# Side-chain substitutions in a minibinder against a bacterial PIN domain protein

The site on this bacterial PIN domain-containing protein poses a problem of mixed chemistry. Its helices and loops place leucine, valine, methionine and alanine among lysines, arginines and acidic residues. A binder must cover nonpolar surface while leaving nearby charges either paired or exposed to water.

Target sequence: MNIFLDANICLDLLDTTRPTSSRSVAWYMKHKDDSTLTFYFSGDFITTFYYVLSERRKIDKQKVISAIDALCFEIKPFYINHSDFLEAKDAFGVHNLDDFEDLLILHSALRCGCDRFMTNDKALLALESFGSMKMEGV

Starting binder, a helical miniprotein of 91 residues: MSRAEIDARLSATVDEIFAEFSDQVGPNRARAKEQALAIMEDPLELVADHLSGGGEPTDEQILEGIREAARLFRDYLRIFGDVFFYHANNN

Predicted starting complex, target first:
């Protein structure tokens, strides 16, 4: 089973000062050793993780890079390509979801072959599913 | 088991874990411990709730919850300990 983690769940793993961190840490650490599961995240958010941790949180840059490296070892980065943009462009205005960036990430996760999309975003959870992919909170 | 007893056991557990990671802990141990206790609370609750079937957990079920929370937190520190302690020492 392929599971896609949204960027905020990944940030929760990297930044324990976030109020949502303890729940995301507990969920991931409980499931990480299940050999039937494969975890993905959008590698396009690596720049955001670096900016948030190094510039906003003022963490030492080498420690930030090491933490992102550890994240990528644990959870496979998967990247947006041009076909995801074309799918998101055609889908814009069709779903009850008007955030284009979310559509990009959702189409990338579908192309990755993910069966579940983990998020606590209320708008994403309200979709219940996106194609063959179930939207679930932690 | 009382909340005070649970808190005392969690505190002792964090102290034991921090001794295992003593080369990372740094000068703001009290801040790190506060964050560790916050992280361990959700796993404890989740495990104890699962074992009790959503009812009131027994002492034995709470103790198993503490052990599992400790296991999860050790695994977390093995992966992310550097940034965890850095956050504590710089906030």
């Amino acid at each position: 089973m392929n599971i896609f983690l949204d960027a905020n769940i990944c940030l929760d793993l990297l930044d324990t000062t976030r109020p949502t961190s303890s729940r995301s840490v507990a969920w991931y650490m409980k499931h990480k050793d299940d050999s039937t599961l494969t975890f993905y995240f959008s590698g396009d958010f690596i720049t955001t993780f670096y900016y948030v941790l190094s510039e906003r949180r003022k963490i030492d840059k080498q420690k930030v890079i090491s933490a992102i490296d550890a994240l990528c070892f644990e959870i496979k980065p998967f990247y947006i390509n041009h076909s995801d943009f074309l799918e998101a462009k055609d889908a814009f205005g069709v779903h009850n979801l008007d955030d284009f960036e979310d559509l990009l990430i959702l189409h990338s996760a579908l192309r990755c072959g993910c069966d579940r999309f983990m998020t606590n975003d209320k708008a994403l959870l309200a979709l219940e599913s996106f194609g063959s992919m179930k939207m679930e909170g932690v | 088991m009382s909340r005070a007893e649970i808190d005392a056991r969690l505190s002792a557990t964090v102290d034991e874990i921090f001794a295992e990671f003593s080369d990372q802990v740094g000068p703001n141990r009290a801040r790190a411990k506060e964050q560790a206790l916050a992280i361990m609370e959700d796993p404890l609750e989740l495990v104890a709730d699962h074992l009790s079937g959503g009812g009131e957990p027994t002492d034995e079920q709470i103790l198993e919850g503490i052990r599992e929370a400790a296991r999860l937190f050790r695994d977390y520190l093995r992966i992310f300990g550097d940034v965890f302690f850095y956050h504590a020492n710089n906030n």

All structures and effects are computed, with outcomes taken from interface scores, and none is measured experimentally. Each trial modifies the running best, initially the starting binder, and is compared with it.

## 1. Val83 to Ala

Changing binder Val83 to Ala is predicted to impair binding. The valine, on helix 3, rests against target Ala67. Alanine lacks two of its methyl groups and may leave that surface poorly covered, but the variant cannot be placed reliably on the target, so its contacts are unknown. Valine stays.

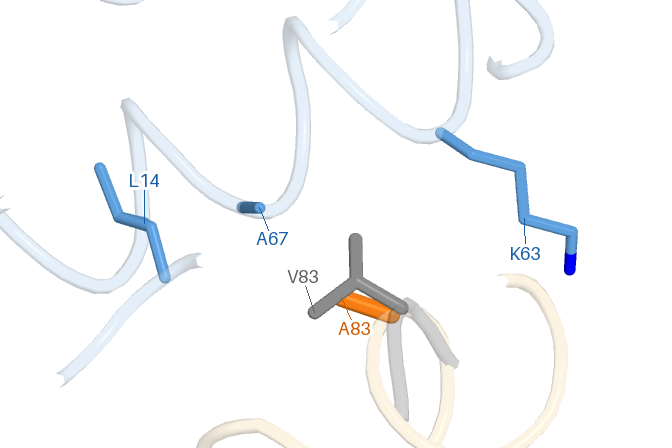
Val83 to Ala, with the old side chain in gray, the new one in orange, and target Leu14, Lys63 and Ala67 in blue. Here and below, any dashes link polar atoms that lie close in one sampled model; the description keeps to bonds found in a majority of the models.

## 2. Asp42 to Ala and Tyr76 to Asn

Together, Asp42 to Ala and Tyr76 to Asn are computed to be strongly unfavorable. On binder helix 2, Asp42 hydrogen bonds to target Ser22 and the Arg23 backbone, and pairs with the Arg23 charge. On helix 3, Tyr76 hydrogen bonds to the backbone of target Leu13 and lies against Thr16, Val25 and Met29. The smaller replacements probably forfeit much of this, although no dependable model of the complex results. Neither substitution can be blamed individually, and both are dropped.

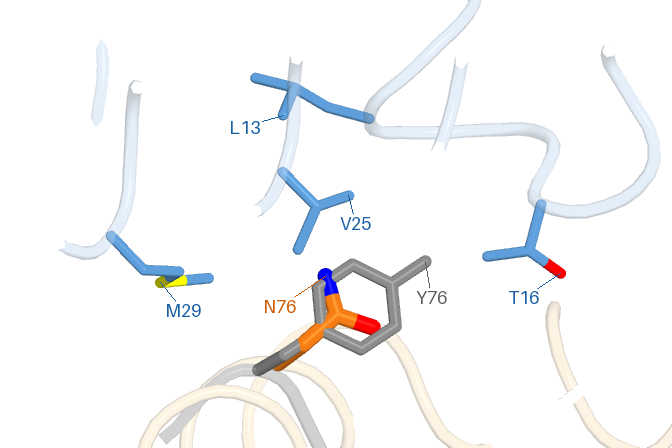
Tyr76 to Asn, with target Leu13, Thr16, Val25 and Met29.

## 3. Asp82 to Arg

The predicted effect of Asp82 to Arg is negative. This helix 3 aspartate only grazes target Lys63. Arginine would bring a positive charge near the lysine, so repulsion is plausible, but the variant's placement is too uncertain to show it. Aspartate is retained.

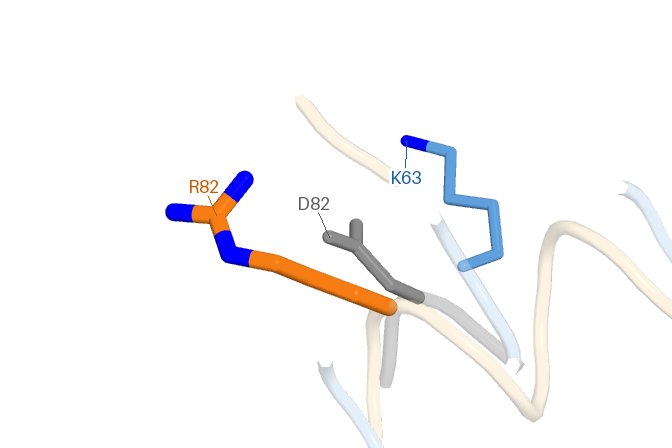
Asp82 to Arg beside target Lys63.

## 4. His87 to Asn

His87 to Asn leaves computed binding essentially unchanged. Late in helix 3, the histidine hydrogen bonds to the backbone of target Leu14 and touches Asp15, Thr17 and Ile59. Asparagine keeps only the Ile59 contact. Elsewhere, binder Asp42 loses its bond to the target Arg23 backbone, and binder Phe80 leaves target Met29. The histidine's polar contacts thus seem to add little net benefit. The substitution is not kept.

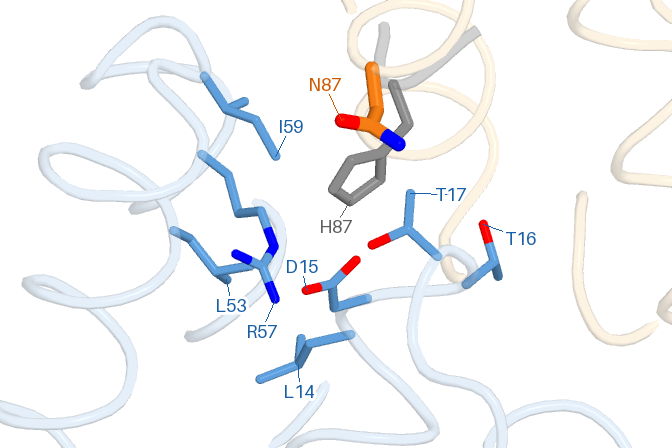
His87 to Asn, with target Leu14, Asp15, Thr17 and Ile59.

## 5. His87 to Val

His87 to Val is predicted to improve binding and gives a new running best. Like asparagine, valine gives up the backbone hydrogen bond and touches only target Ile59. The difference between them suggests that a nonpolar side chain suits this isoleucine, since no polar group must shed water to meet it. Binder Phe80 also gains contact with target Ala70, and binder Asp82 forms a salt bridge with target Lys63.

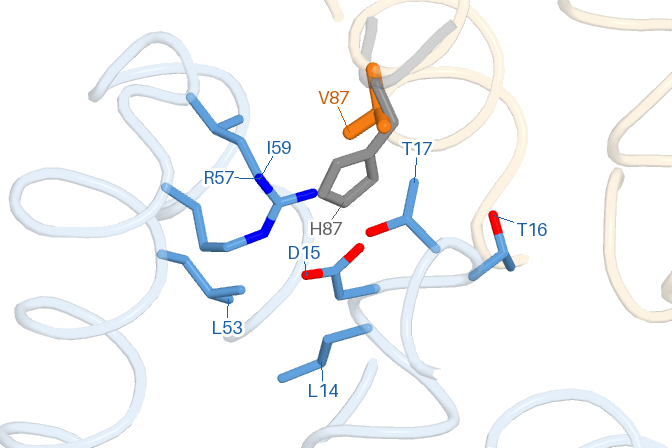
His87 to Val, with target Leu14, Asp15, Thr17 and Ile59.

## 6. Val83 to Ile

Computed binding goes up with Val83 to Ile. Isoleucine preserves the contact with target Ala67, and its extra carbon extends the reach to Ile59. The order of alanine, valine and isoleucine suggests that fuller nonpolar coverage helps here. The running best now carries Ile83 and Val87.

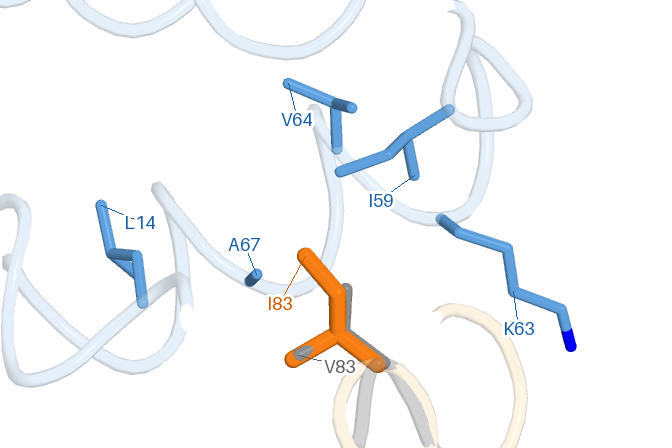
Val83 to Ile among target Leu14, Ile59, Val64 and Ala67.

## 7. Tyr76 to Val

The Tyr76 to Val variant is far inferior by the score. Valine still touches target Met29 but loses Thr16, Val25 and the hydrogen bond to the Leu13 backbone. Binder Asp42, Ile79 and Phe80 lose contacts too. Tyrosine, which stays, appears to supply something a short hydrophobic residue cannot: a broad ring that delivers a hydroxyl to the target backbone.

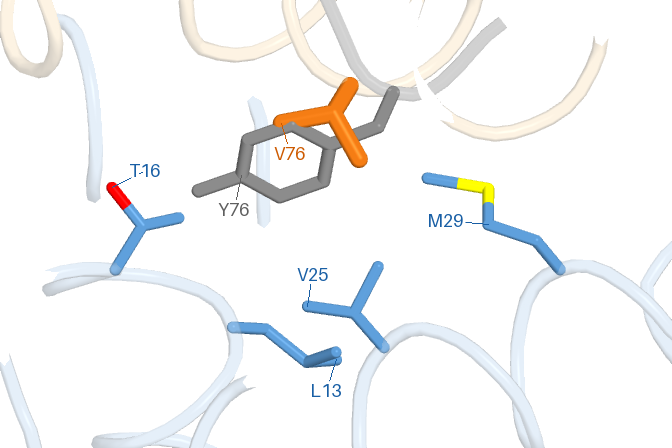
Tyr76 to Val, with target Leu13, Thr16, Val25 and Met29.

## 8. Asp82 to Tyr

Asp82 to Tyr has a large negative predicted effect. In the running best, the aspartate lies against target Lys63 and forms a salt bridge with it, whereas tyrosine hardly reaches the lysine. Taken with the arginine result, this suggests that a compact acid suits the position better than a bulky neutral or basic residue. Aspartate remains.

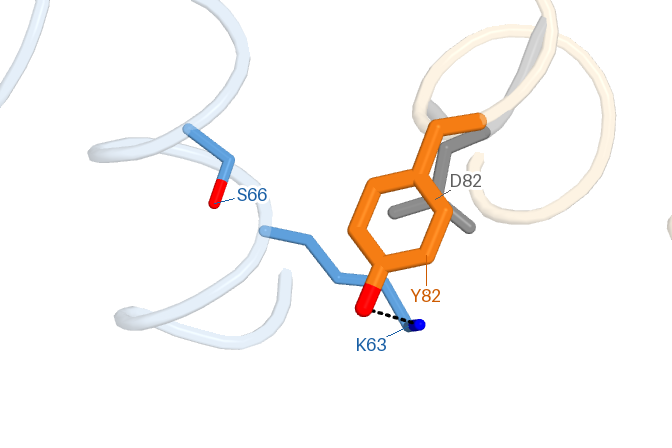
Asp82 to Tyr near target Lys63 and Ser66.

## 9. Gln35 to Lys

Gln35 to Lys is computed to be neutral and is not adopted. The helix 2 glutamine skims target Thr16 and Thr17, and lysine settles against Thr17. Binder Ile39 shifts from target Thr16 to Ser22 and Val25, while binder Asp42 loses its hydrogen bonds. These gains and losses may cancel.

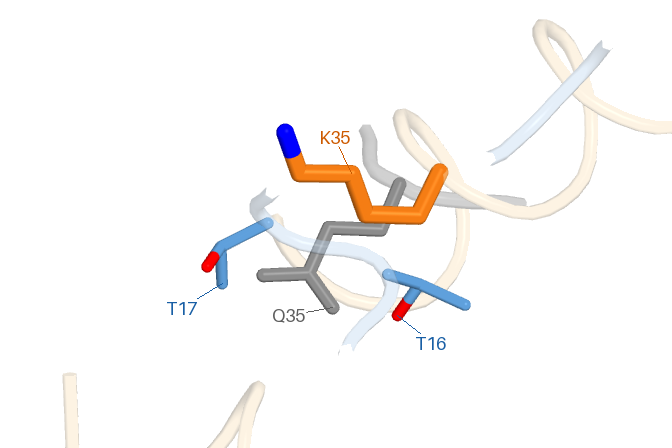
Gln35 to Lys beside target Thr16 and Thr17.

## 10. Ile79 to Leu

With Ile79 to Leu, computed binding goes down sharply. The helix 3 isoleucine touches target Met29, Lys32 and Glu74, and leucine keeps all but Lys32. The two residues are isomers, so branching may affect the fit in this design, but the small change in contacts does not explain so large an effect. Isoleucine is kept.

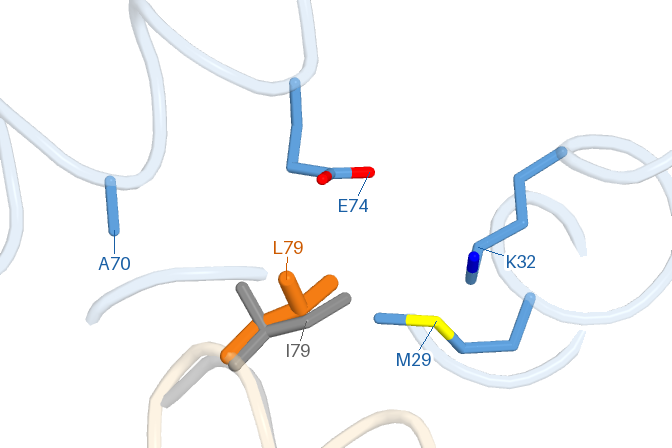
Ile79 to Leu, with target Met29, Lys32, Ala70 and Glu74.

## 11. Asp42 to Leu

Asp42 to Leu makes no appreciable difference to predicted binding. The aspartate's hydrogen bonds to target Ser22 and the Arg23 backbone give way to leucine contacts with Arg23 and Ala26. Nonpolar contact apparently compensates for the lost bonds. The running best is unchanged.

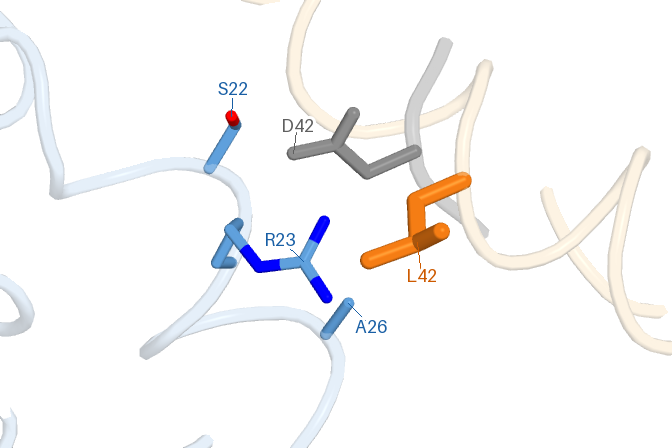
Asp42 to Leu, with target Ser22, Arg23 and Ala26.

## 12. Pro43 to Leu and Val87 to Leu

The variant combining Pro43 to Leu and Val87 to Leu is far superior by the score and becomes the running best. Binder Leu43 touches target Ala26, as proline does, while binder Leu87 keeps target Ile59 and adds Asp15. Binder Glu45 gains a salt bridge with target Arg23, binder Ile39 moves from target Thr16 to Ser22 and Val25, and binder Ile79 leaves target Met29 and Lys32.

Leucine favors helices more than proline or valine does, so it may help seat both helices while extending the reach of position 87. The trial does not separate the two contributions.

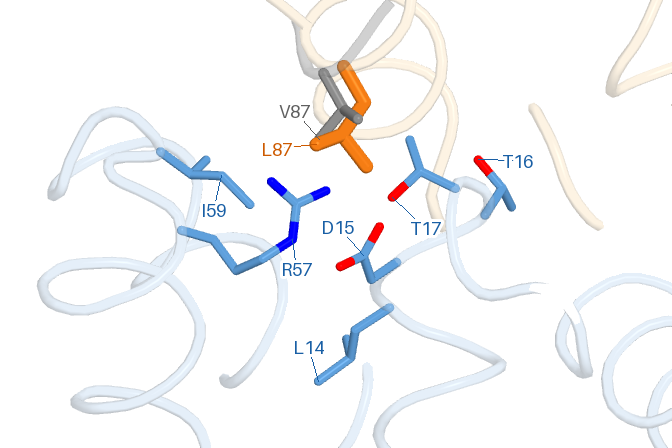
Val87 to Leu, with target Leu14, Asp15, Arg57 and Ile59.

## 13. Ala38 to Val

Computed binding holds steady with Ala38 to Val. On helix 2, alanine only brushes target Ser22, and valine makes fuller contact. However, binder Ile39 loses target Val25 and binder Leu46 loses target Lys30, which may offset the gain. Alanine stays.

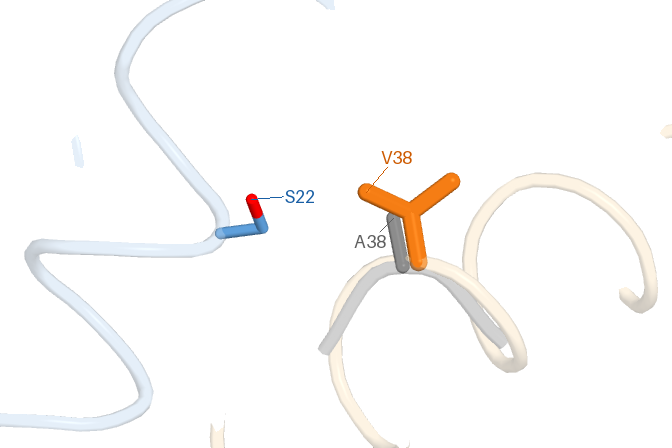
Ala38 to Val beside target Ser22.

## 14. Glu45 to Tyr

The predicted effect of Glu45 to Tyr is negligible. The helix 2 glutamate forms a salt bridge with target Arg23, whereas tyrosine finds no consistent partner. The bridge therefore seems dispensable, perhaps because water competes for both charges, and is unlikely to explain the gain in trial 12. Glutamate is retained.

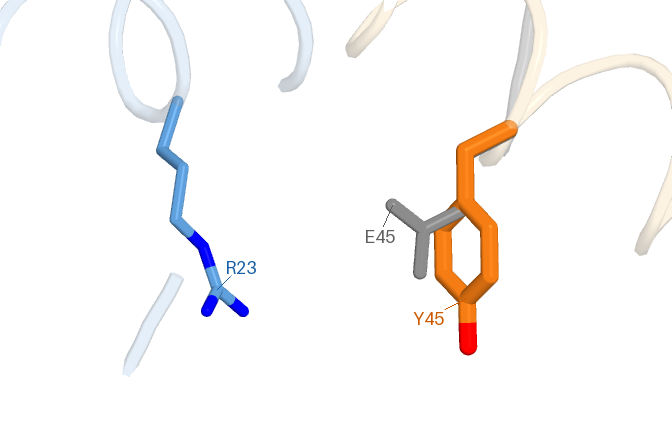
Glu45 to Tyr near target Arg23.

## 15. Asn91 to Glu

The Asn91 to Glu variant is level with the running best by the score and is set aside. In the binder's terminal loop, asparagine scarcely meets target Arg57, while glutamate forms a salt bridge with it. Restraining a flexible chain end may cost as much as the charge pair returns.

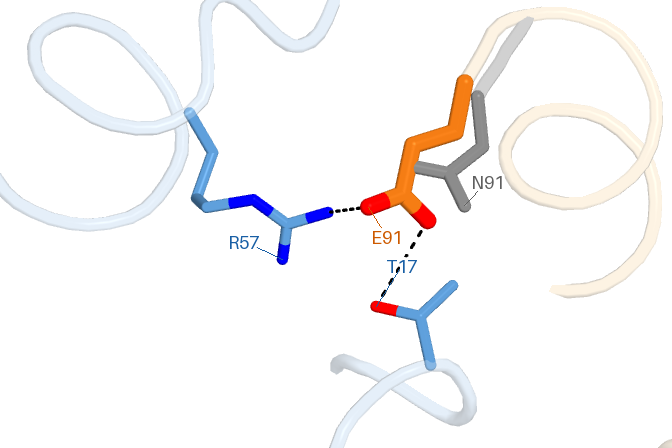
Asn91 to Glu, with target Thr17 and Arg57.

## 16. Ile79 to Leu and Tyr86 to Ala

Ile79 to Leu with Tyr86 to Ala leaves predicted binding about the same. Either residue at binder position 79 now touches only target Glu74. On helix 3, Tyr86 contacts target Ile59, Asp60 and Lys63 and hydrogen bonds to the Asp60 backbone, whereas alanine keeps only Ile59. Meanwhile, binder Ile83 gains target Leu53 and Val64, and binder Leu87 also reaches Leu53.

Removing the ring may let its neighbors sit closer. The contrast with trial 10 could reflect that adjustment or the changed running best. Neither substitution is kept.

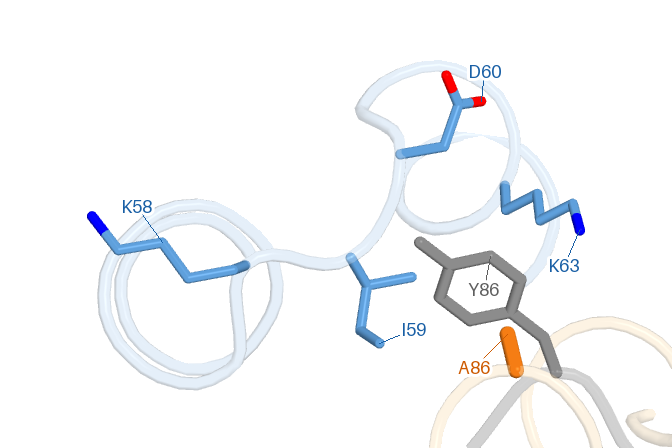
Tyr86 to Ala, with target Lys58, Ile59, Asp60 and Lys63.

## 17. Asp82 to Glu and Tyr86 to Ala

Asp82 to Glu and Tyr86 to Ala are jointly computed to be neutral. Glutamate stays against target Lys63 without the aspartate's salt bridge, and alanine again retains only Ile59. Binder Leu87 gains target Leu53 and Arg57, and binder Asn90 hydrogen bonds to the Arg57 backbone. These contacts may make up for the losses, though the individual effects are unresolved. The pair is not carried forward.

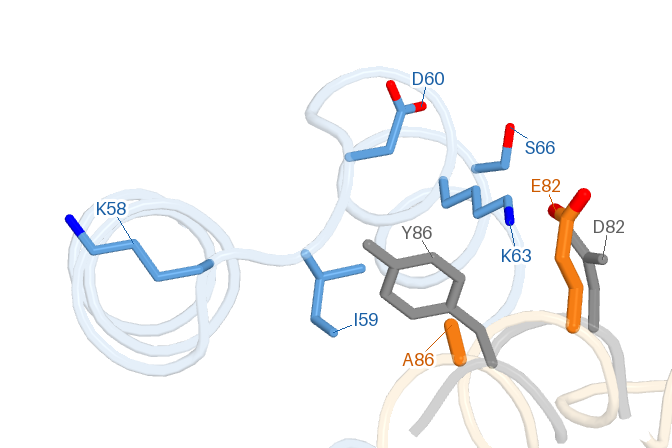
Asp82 to Glu and Tyr86 to Ala, with target Ile59, Asp60, Lys63 and Ser66.

## The best design and what the predictions favor

The best design overall comes from trial 12. It differs from the start by Pro43 to Leu, Val83 to Ile and His87 to Leu, is far superior to it by the score, and has a confidently modelled interface.

Final sequence: MSRAEIDARLSATVDEIFAEFSDQVGPNRARAKEQALAIMEDLLELVADHLSGGGEPTDEQILEGIREAARLFRDYLRIFGDIFFYLANNN

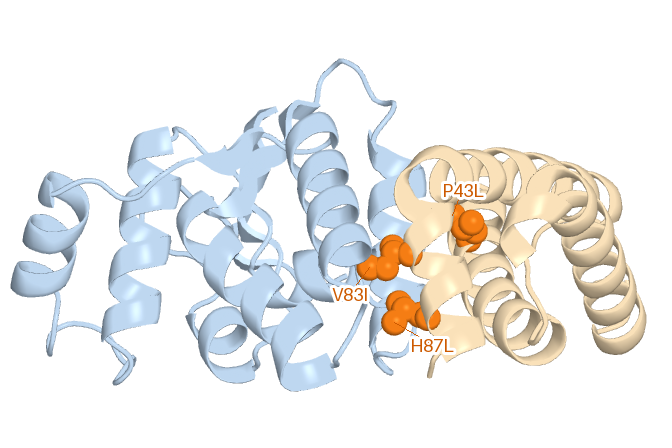
The final complex, with the target in pale blue, the binder in pale orange and the side chains that differ from the start as orange spheres.

The predictions favor a largely nonpolar face on binder helix 3. At position 76 they favor tyrosine, which covers target Thr16, Val25 and Met29 and bonds to the Leu13 backbone. Positions 83 and 87 favor sizable aliphatic residues, with isoleucine against target Ala67 and leucine against Ile59. Binder Phe80, never varied, covers target Leu14, Ala70 and Leu71. Beside this face, an acid at position 82 suits target Lys63.

On helix 2, leucine at 43 is favored over proline, though it is tested only alongside Leu87. Binder positions 35, 38, 45 and 91 tolerate the substitutions tried, position 42 accepts leucine, and position 86 accepts alanine in both pairs tested. Peripheral salt bridges to target Arg23 and Arg57 add little to predicted binding.

The predictions argue against shrinking binder position 76 or 83 and against arginine or tyrosine at 82. Isoleucine is the safer choice at 79, where even leucine can carry a large predicted penalty, depending on the surrounding sequence.